User: The target is a pyridoxamine 5'-phosphate oxidase family protein from an unclassified Nocardioides species, and the binder is a 79-residue minibinder. All structures and outcomes discussed here are computed by a structural model, plausible but unverified by any measurement.

Target sequence: MSDTGRLVDIDATESWALVGQQSVCRIAWTSGDGPVVIPVNHVVHDGALWVRTTAYSKMVREVDDVRVAVLVDDLDRTTHLGWSVQLRGIAQVHYHAEEVPEPVRALQTWAPGTRALWVELQPDQVTGRRLVADG
Starting binder, the first parent: PSEEVLEVVMEYHEAFVEALANMDDEEDREMYEQAKNMSKEEFVDFFFEQFGGEEDATEEQVGRILVKFIRTAEEAAAQ

Predicted structure:
Amino acid sequence: MSDTGRLVDIDATESWALVGQQSVCRIAWTSGDGPVVIPVNHVVHDGALWVRTTAYSKMVREVDDVRVAVLVDDLDRTTHLGWSVQLRGIAQVHYHAEEVPEPVRALQTWAPGTRALWVELQPDQVTGRRLVADG
Amino acid sequence: PSEEVLEVVMEYHEAFVEALANMDDEEDREMYEQAKNMSKEEFVDFFFEQFGGEEDATEEQVGRILVKFIRTAEEAAAQ
Repeated sequence: MSDTGRLVDIDATESWALVGQQSVCRIAWTSGDGPVVIPVNHVVHDGALWVRTTAYSKMVREVDDVRVAVLVDDLDRTTHLGWSVQLRGIAQVHYHAEEVPEPVRALQTWAPGTRALWVELQPDQVTGRRLVADG
Repeated sequence: PSEEVLEVVMEYHEAFVEALANMDDEEDREMYEQAKNMSKEEFVDFFFEQFGGEEDATEEQVGRILVKFIRTAEEAAAQ
């Protein structure tokens, strides 16, 4: 029998728990010159993924009210076992603190004098997968 | 920044201040108190201090940010 991994699905509840345990995700979107993917810090709150950024970031310029994909994973570099979660949906940019939940705002730190902006993703698709060892 | 970028920022000074006048959260109220007493030229420096981008922002980017910021402030205040 093969001792390679086996893919199993992860339900939405477990997928969100795994995403919340990580602090970095990869966010991807379609830019005018093709797809873009970058790593960013994220937080999870009430079924939404939140990313802090700046007003002139490529992300803010291009993702507001646009469909994006987010990937979070934790794969062992030696065994290649672990999990991945993909979140897909329309992203929204928020400019004012009253649009951002207090726990999310409290975790954000910027250099003095620079106003933070937040990108929110309430996904309409959550796809979790785990690569586990064959028994 | 280009002269066109500076002109866009100055053009939005009054609308920016008016949009913030009735906001409730501390950060927006502080921004209102600072911005309402500025000349348009002072507002340009303030805008870039708050939002960044002075070295590389384009006229289109600045305009979109200002429009979105103003619109969402007005929507929040109208609740």

Tell me whether the leucine 20 to phenylalanine, methionine 23 to glutamate and glutamine 50 to serine variant gains or loses affinity for the target. In the parent, Met23, in a loop, packs against the target's His96. Leu20 in helix 1 only grazes His96, and Gln50 in helix 3 only grazes the target's Gly113 and Arg115.

Expert: It is predicted to lose affinity, by a large margin. The model no longer finds a placement it trusts, so there are no new contacts to read. One likely factor is that glutamate puts a charge where an apolar side chain met His96, but the three substitutions can't be separated. The parent stays.

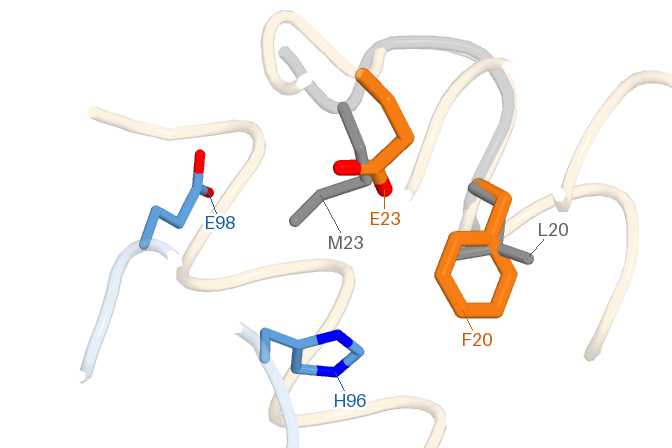
Close-up of methionine 23 to glutamate and leucine 20 to phenylalanine near the target's His96 and Glu98, with old side chains gray, new ones orange and target residues blue. These views use one predicted model apiece and draw its polar contacts as dashes; only those that persist from model to model count as bonds in the text.

User: Is the methionine 31 to glutamine, valine 62 to alanine and alanine 76 to valine variant a stronger binder? Met31 in helix 2 lies against the target's Arg115. In helix 4, Val62 has no lasting target contact and Ala76 just reaches Glu98.

Expert: No, it's predicted to be a much weaker binder, again without a reliable pose. Glutamine is more polar than methionine and may cover Arg115 less well, though the blame could lie with any of the three. The parent is unchanged.

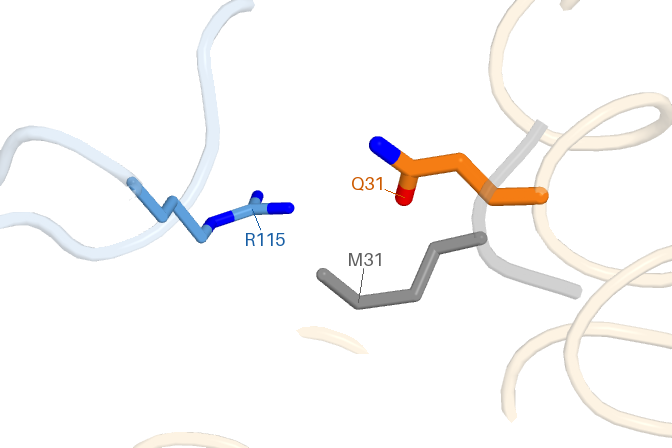
Close-up of methionine 31 to glutamine beside the target's Arg115.

User: Could I trouble you to assess whether aspartate 28 to alanine with valine 62 to threonine turns this binder into a better or a worse binder? Asp28, in helix 2, forms a salt bridge with the target's Arg115, and both hydrogen-bonds to and packs against His96. Val62 still touches nothing steadily.

Expert: A worse binder, by a wide predicted margin, and the model can't place it with confidence. Alanine has neither the charge to pair with Arg115 nor a polar group for His96, which probably matters, although the change at 62 came along with it. The parent stays.

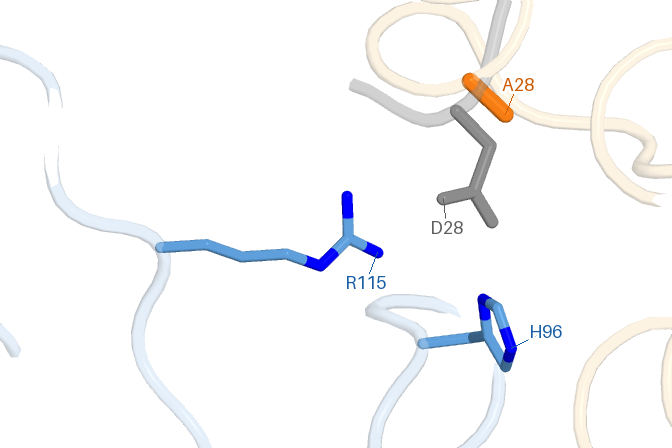
Close-up of aspartate 28 to alanine near the target's His96 and Arg115.

User: What is the expected binding outcome of isoleucine 65 to glycine plus phenylalanine 69 to tyrosine? Both sit in helix 4. Ile65 packs on the target's Tyr95. Phe69 packs on Tyr95, His96 and Arg115, and its backbone hydrogen-bonds to His96.

Expert: Probably strongly diminished binding, with no dependable pose. Glycine has no side chain to set against Tyr95, a likely loss. Whether tyrosine at 69 also hurts can't be told from this pair. The parent is kept.

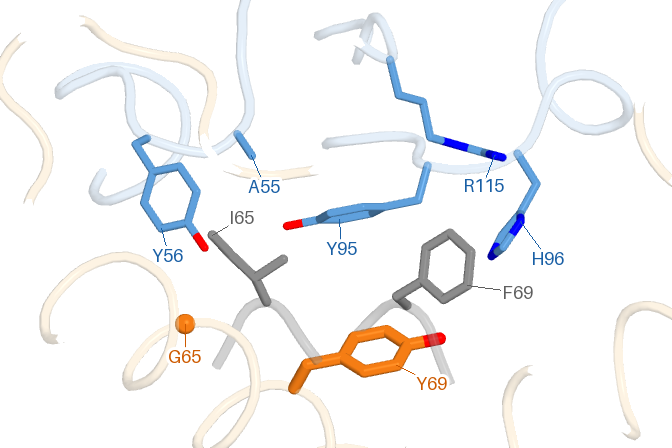
Close-up of phenylalanine 69 to tyrosine and isoleucine 65 to glycine, with the target's Ala55, Tyr56, Tyr95, His96 and Arg115.

User: True or false: aspartate 24 to arginine with alanine 76 to leucine would boost the binder's affinity for the target. Asp24, in a loop, sits near the target's Glu98, so like charges face each other. Ala76 grazes the same glutamate.

Expert: True, affinity is predicted to go up plainly. Arg24 lightly touches Glu98, while Leu76 packs on His96 and Glu98. Elsewhere, Phe51 gains contact with the target's Leu117, and Thr72 trades its hydrogen bond to His96 for packing. Removing a negative charge beside Glu98 probably helps, but the pair shares the credit. This variant becomes the parent.

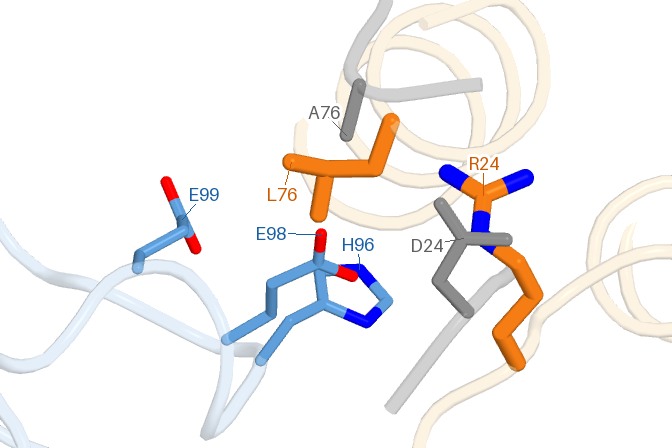
Close-up of alanine 76 to leucine and aspartate 24 to arginine near the target's His96, Glu98 and Glu99.

User: Tell me whether the glutamine 50 to phenylalanine and glutamine 79 to tyrosine variant gains or loses affinity for the target. Gln50 brushes Gly113 and Arg115; Gln79, in the loop at the chain's end, has no steady contact.

Expert: It is predicted to lose a great deal of affinity, and its pose can't be trusted. Phenylalanine is bulkier than glutamine and lacks its polar amide, which may suit this spot poorly, but tyrosine 79 isn't ruled out as a cause. The parent remains the arginine 24, leucine 76 design.

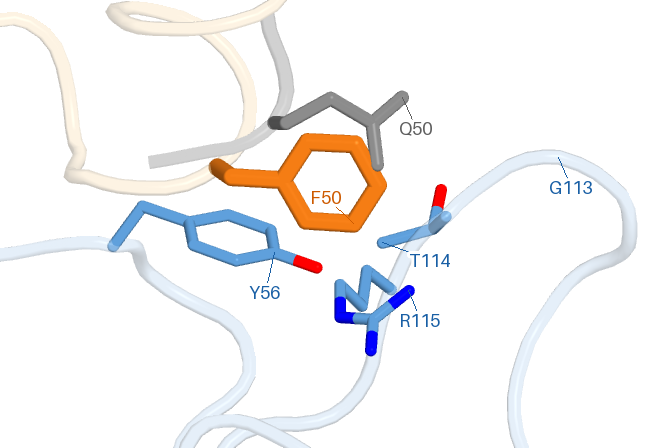
Close-up of glutamine 50 to phenylalanine near the target's Tyr56, Gly113, Thr114 and Arg115.

User: Is the arginine 29 to glutamine, glutamine 61 to glutamate and threonine 72 to aspartate variant a stronger binder? Arg29 in helix 2 makes no steady contact. In helix 4, Gln61 packs on and hydrogen-bonds to the target's Arg61, and Thr72 packs on His96 and Glu99.

Expert: Yes, plainly stronger, by prediction. Glu61 keeps its packing and now forms a salt bridge with Arg61, a sensible match of opposite charges. Asp72 is harder to explain, since it sits near Glu99 with the same charge. Gln29 still touches nothing, Leu76 adds packing on Glu99, and Lys68 loses a hydrogen bond to the backbone of Val93. All three substitutions enter the parent.

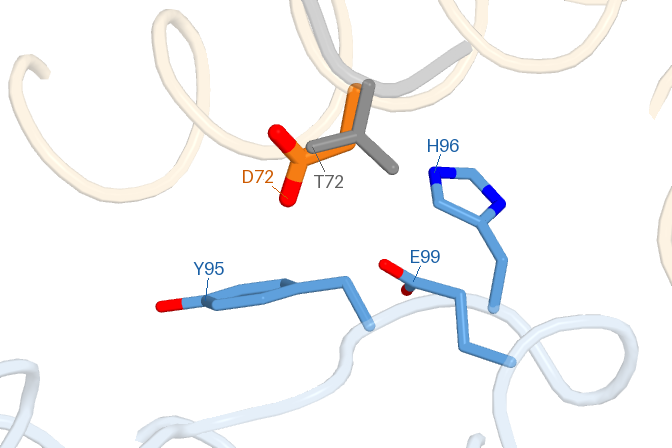
Close-up of threonine 72 to aspartate near the target's Tyr95, His96 and Glu99.

User: Could I trouble you to assess whether isoleucine 65 to methionine with glutamate 75 to arginine turns this binder into a better or a worse binder? Ile65 now packs on the target's Ala55, Tyr56 and Tyr95. Glu75, also in helix 4, has no steady contact.

Expert: A better binder, by a plain predicted margin. Met65 packs on Arg61 and Tyr95, and Arg75 forms a salt bridge with Glu99, probably useful because the charges are opposite. Arg64 and Lys68 also gain hydrogen bonds to the backbones of Arg61 and Val93, respectively. The two substitutions aren't tested apart, and both join the parent.

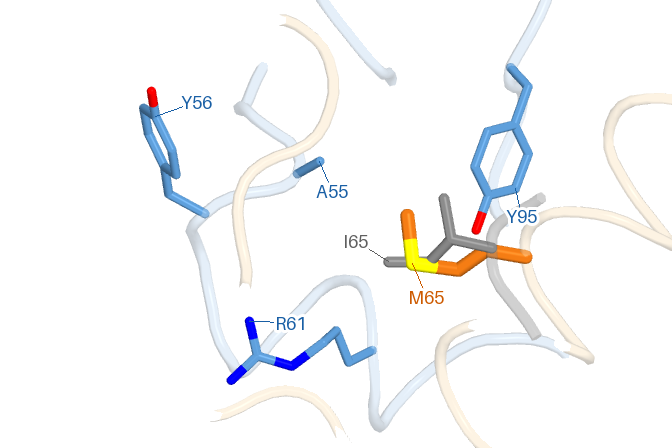
Close-up of isoleucine 65 to methionine near the target's Ala55, Tyr56, Arg61 and Tyr95.

User: What is the expected binding outcome of glutamate 26 to proline plus glycine 53 to valine? Glu26, in helix 2, has no steady contact, and Gly53, in a loop, lightly meets the target's Tyr56 and Arg61.

Expert: Probably much diminished binding. Neither new residue holds a steady target contact, and Asp28 loses its packing on His96. That is a small change for so large a predicted drop, so the contacts don't fully explain it. The parent stays.

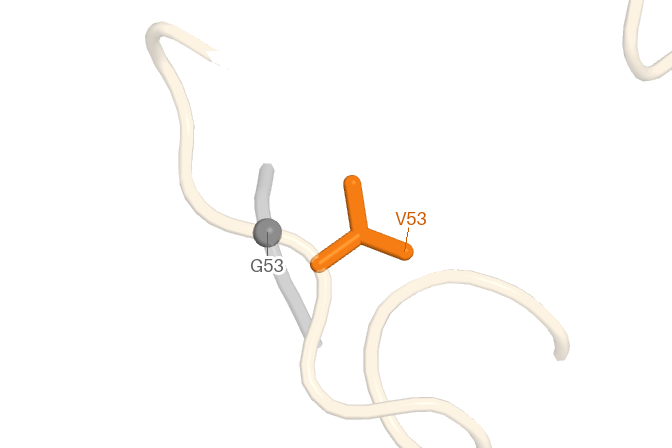
Close-up of glycine 53 to valine, with no target residue close enough to be drawn.

User: True or false: methionine 31 to tyrosine with methionine 65 to tryptophan would boost the binder's affinity for the target. Met31 packs on Arg115, and Met65 on Arg61 and Tyr95.

Expert: False; affinity is predicted to go down sharply. Tyr31 still packs on Arg115. Trp65 actually touches more: Ala55, Tyr56, Tyr95 and Leu117, plus a hydrogen bond to Ala55's backbone. Glu54 also gains a salt bridge with Arg61 and a hydrogen bond to the backbone of the target's Lys58. But Asp28 loses packing on His96, Lys68 loses packing on Asp64, and Arg64 loses its hydrogen bond to Arg61's backbone. Perhaps the bulkier side chains disturb these neighbors. The parent is unchanged.

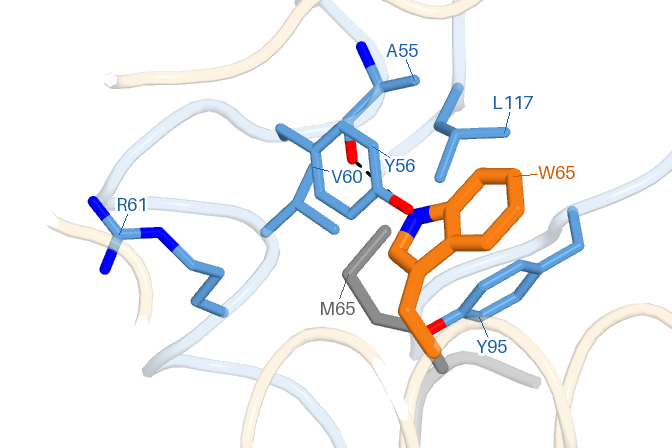
Close-up of methionine 65 to tryptophan with the target's Ala55, Tyr56, Val60, Arg61, Tyr95 and Leu117.

User: Tell me whether the arginine 24 to tyrosine and lysine 68 to arginine variant gains or loses affinity for the target. Arg24 now forms a salt bridge with Glu98. Lys68 has one with the target's Asp64, packs on Asp64 and Tyr95, and hydrogen-bonds to Val93's backbone.

Expert: It is predicted to lose affinity, plainly though not drastically. Tyr24 has no steady contact, as might be expected of a side chain without a charge to offer Glu98. Arg68 keeps the salt bridge and the Tyr95 packing but not the bond to Val93. New packing on Tyr56 by Phe47, Phe51 and Val62 doesn't make up the difference. The parent stays.

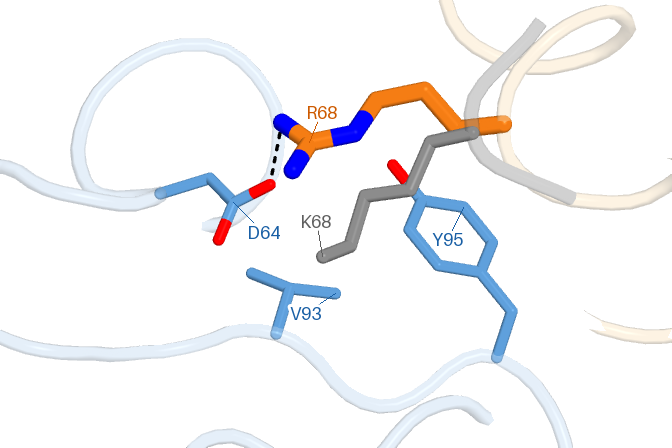
Close-up of lysine 68 to arginine near the target's Asp64, Val93 and Tyr95.

User: Is the arginine 75 to lysine and leucine 76 to threonine variant a stronger binder? Arg75 pairs with Glu99, and Leu76 packs on His96, Glu98 and Glu99.

Expert: No, it's plainly a weaker binder by prediction. Lys75 keeps the positive charge but makes no steady contact, and Thr76 packs only on Glu98. Threonine's smaller, more polar side chain probably covers less surface. The parent is kept.

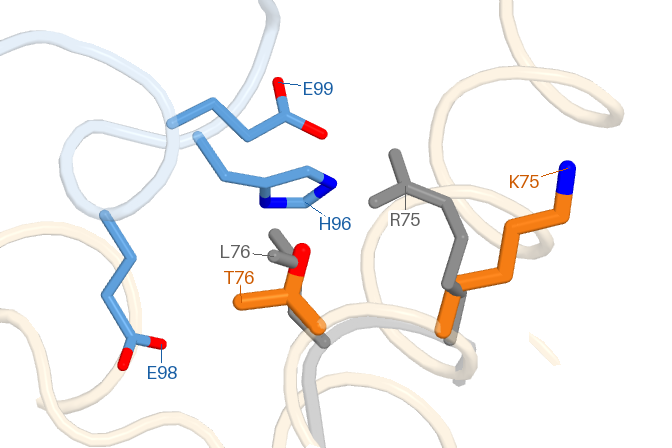
Close-up of leucine 76 to threonine and arginine 75 to lysine near the target's His96, Glu98 and Glu99.

User: Could I trouble you to assess whether glutamate 26 to proline, glutamate 27 to alanine and glycine 53 to valine together turn this binder into a better or a worse binder? Glu26 is free of the target, Glu27 in helix 2 skims Ala97 and Arg115, and Gly53 skims Tyr56 and Arg61.

Expert: A worse binder, plainly, by prediction. Pro26 touches nothing, Ala27 only skims Arg115, and Val53 only skims the target's Ser57. Asp28 again loses its packing on His96, while Glu54 gains a salt bridge with Arg61. The drop is smaller than for proline 26 and valine 53 without alanine 27, and the contacts don't settle why. The parent stands.

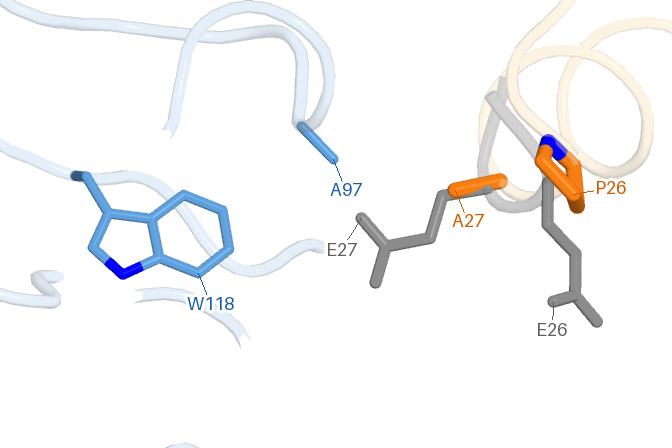
Close-up of glutamate 27 to alanine and glutamate 26 to proline near the target's Ala97 and Trp118.

User: What is the expected binding outcome of glutamate 49 to aspartate, phenylalanine 51 to isoleucine and lysine 68 to leucine? In helix 3, Glu49 grazes Gly113 and Thr114, and Phe51 packs on Arg115. Lys68 has the contacts with Asp64, Tyr95 and Val93 already described.

Expert: Probably severely diminished binding, with no pose worth reading. Leucine carries no charge to pair with Asp64, a likely contributor, but the other two substitutions may share the blame. The parent stays.

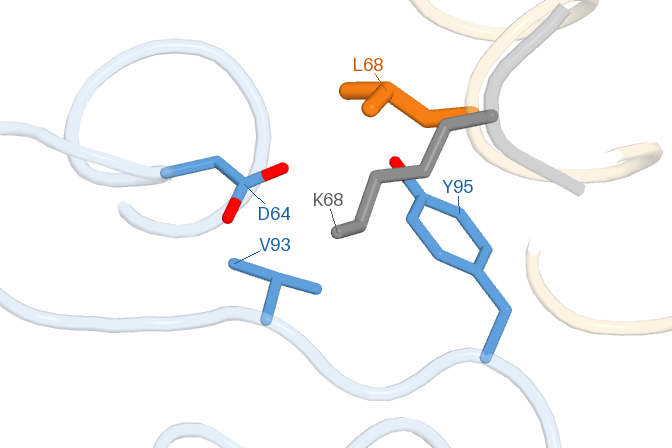
Close-up of lysine 68 to leucine near the target's Asp64, Val93 and Tyr95.

User: True or false: aspartate 25 to glycine, phenylalanine 51 to glutamine and arginine 75 to lysine would boost the binder's affinity for the target. Asp25, in a loop, forms a salt bridge with the target's Arg105; Phe51 packs on Arg115, and Arg75 pairs with Glu99.

Expert: False; affinity is predicted to go down heavily, and the model offers no convincing placement. Glycine can't replace the charge that met Arg105, which probably costs something, but the three effects are tangled together. The parent is unchanged.

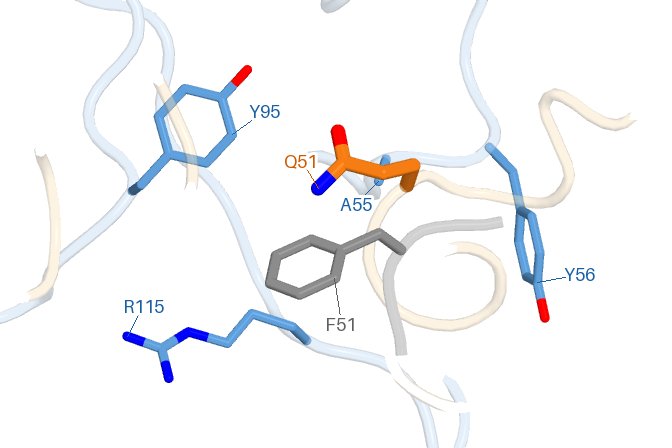
Close-up of phenylalanine 51 to glutamine near the target's Ala55, Tyr56, Tyr95 and Arg115.

User: Tell me whether the glutamate 27 to phenylalanine, aspartate 56 to histidine and glutamate 61 to proline variant gains or loses affinity for the target. Glu27 skims Ala97 and Arg115. Asp56, in a loop, and Glu61 both form salt bridges with Arg61.

Expert: It is predicted to lose affinity, by a large margin, and the binder shifts on the target. Phe27 packs on the target's Trp110, but His56 has no steady contact and Pro61 merely grazes Arg61. Losing two acidic partners for Arg61 is a likely reason, though not an isolated one. The parent stays.

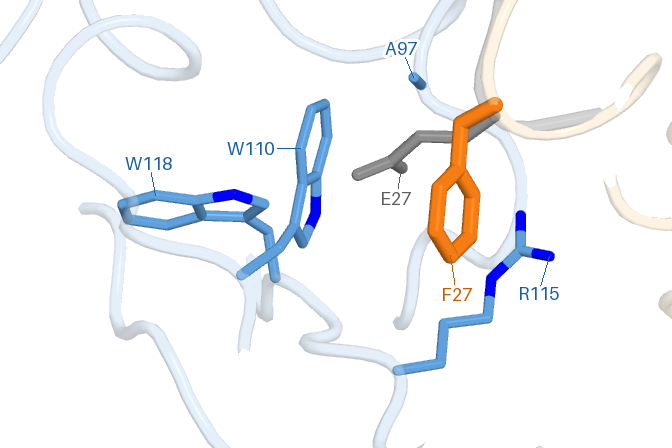
Close-up of glutamate 27 to phenylalanine near the target's Ala97, Trp110, Arg115 and Trp118.

User: Which design is best overall?

Expert: The parent carrying arginine 24, glutamine 29, glutamate 61, methionine 65, aspartate 72, arginine 75 and leucine 76. It is predicted to bind far better than the starting design.

Best design: PSEEVLEVVMEYHEAFVEALANMRDEEDQEMYEQAKNMSKEEFVDFFFEQFGGEEDATEEEVGRMLVKFIRDAERLAAQ

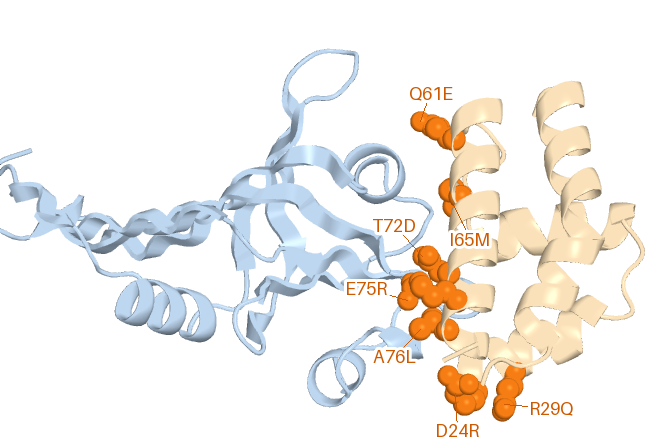
The whole final complex, with the target pale blue, the binder pale orange, and side chains that differ from the start shown as orange spheres.

User: What does this target want from a binder?

Expert: The predictions favor matching its charges. Near the target's Glu98 and Glu99 they favor arginine at 24 and 75; tyrosine at 24 and lysine at 75 lost those contacts in weaker variants. Facing Arg61, Arg105 and Arg115, they favor acids: Glu61 and Asp56, Asp25, and Asp28, which also serves His96. Lys68 suits Asp64 and Val93's backbone, where arginine kept only the salt bridge.

Between these charges, the predictions favor apolar side chains that fit: Met65 and Phe69 on Tyr95, Leu76 on His96, and Met31 and Phe51 on Arg115. Size alone isn't the goal, since Trp65 made more contacts in a much weaker variant. At 50, glutamine hydrogen-bonds to Gly113's backbone, and neither serine nor phenylalanine appeared in a successful variant.

What to avoid, then, is removing charged partners, thinning the apolar packing, or combining proline 26 with valine 53. Most of these lessons come from substitutions made together, so each position's own share is uncertain. Asp72, close to Glu99 despite its like charge, is a reminder that contacts don't explain everything.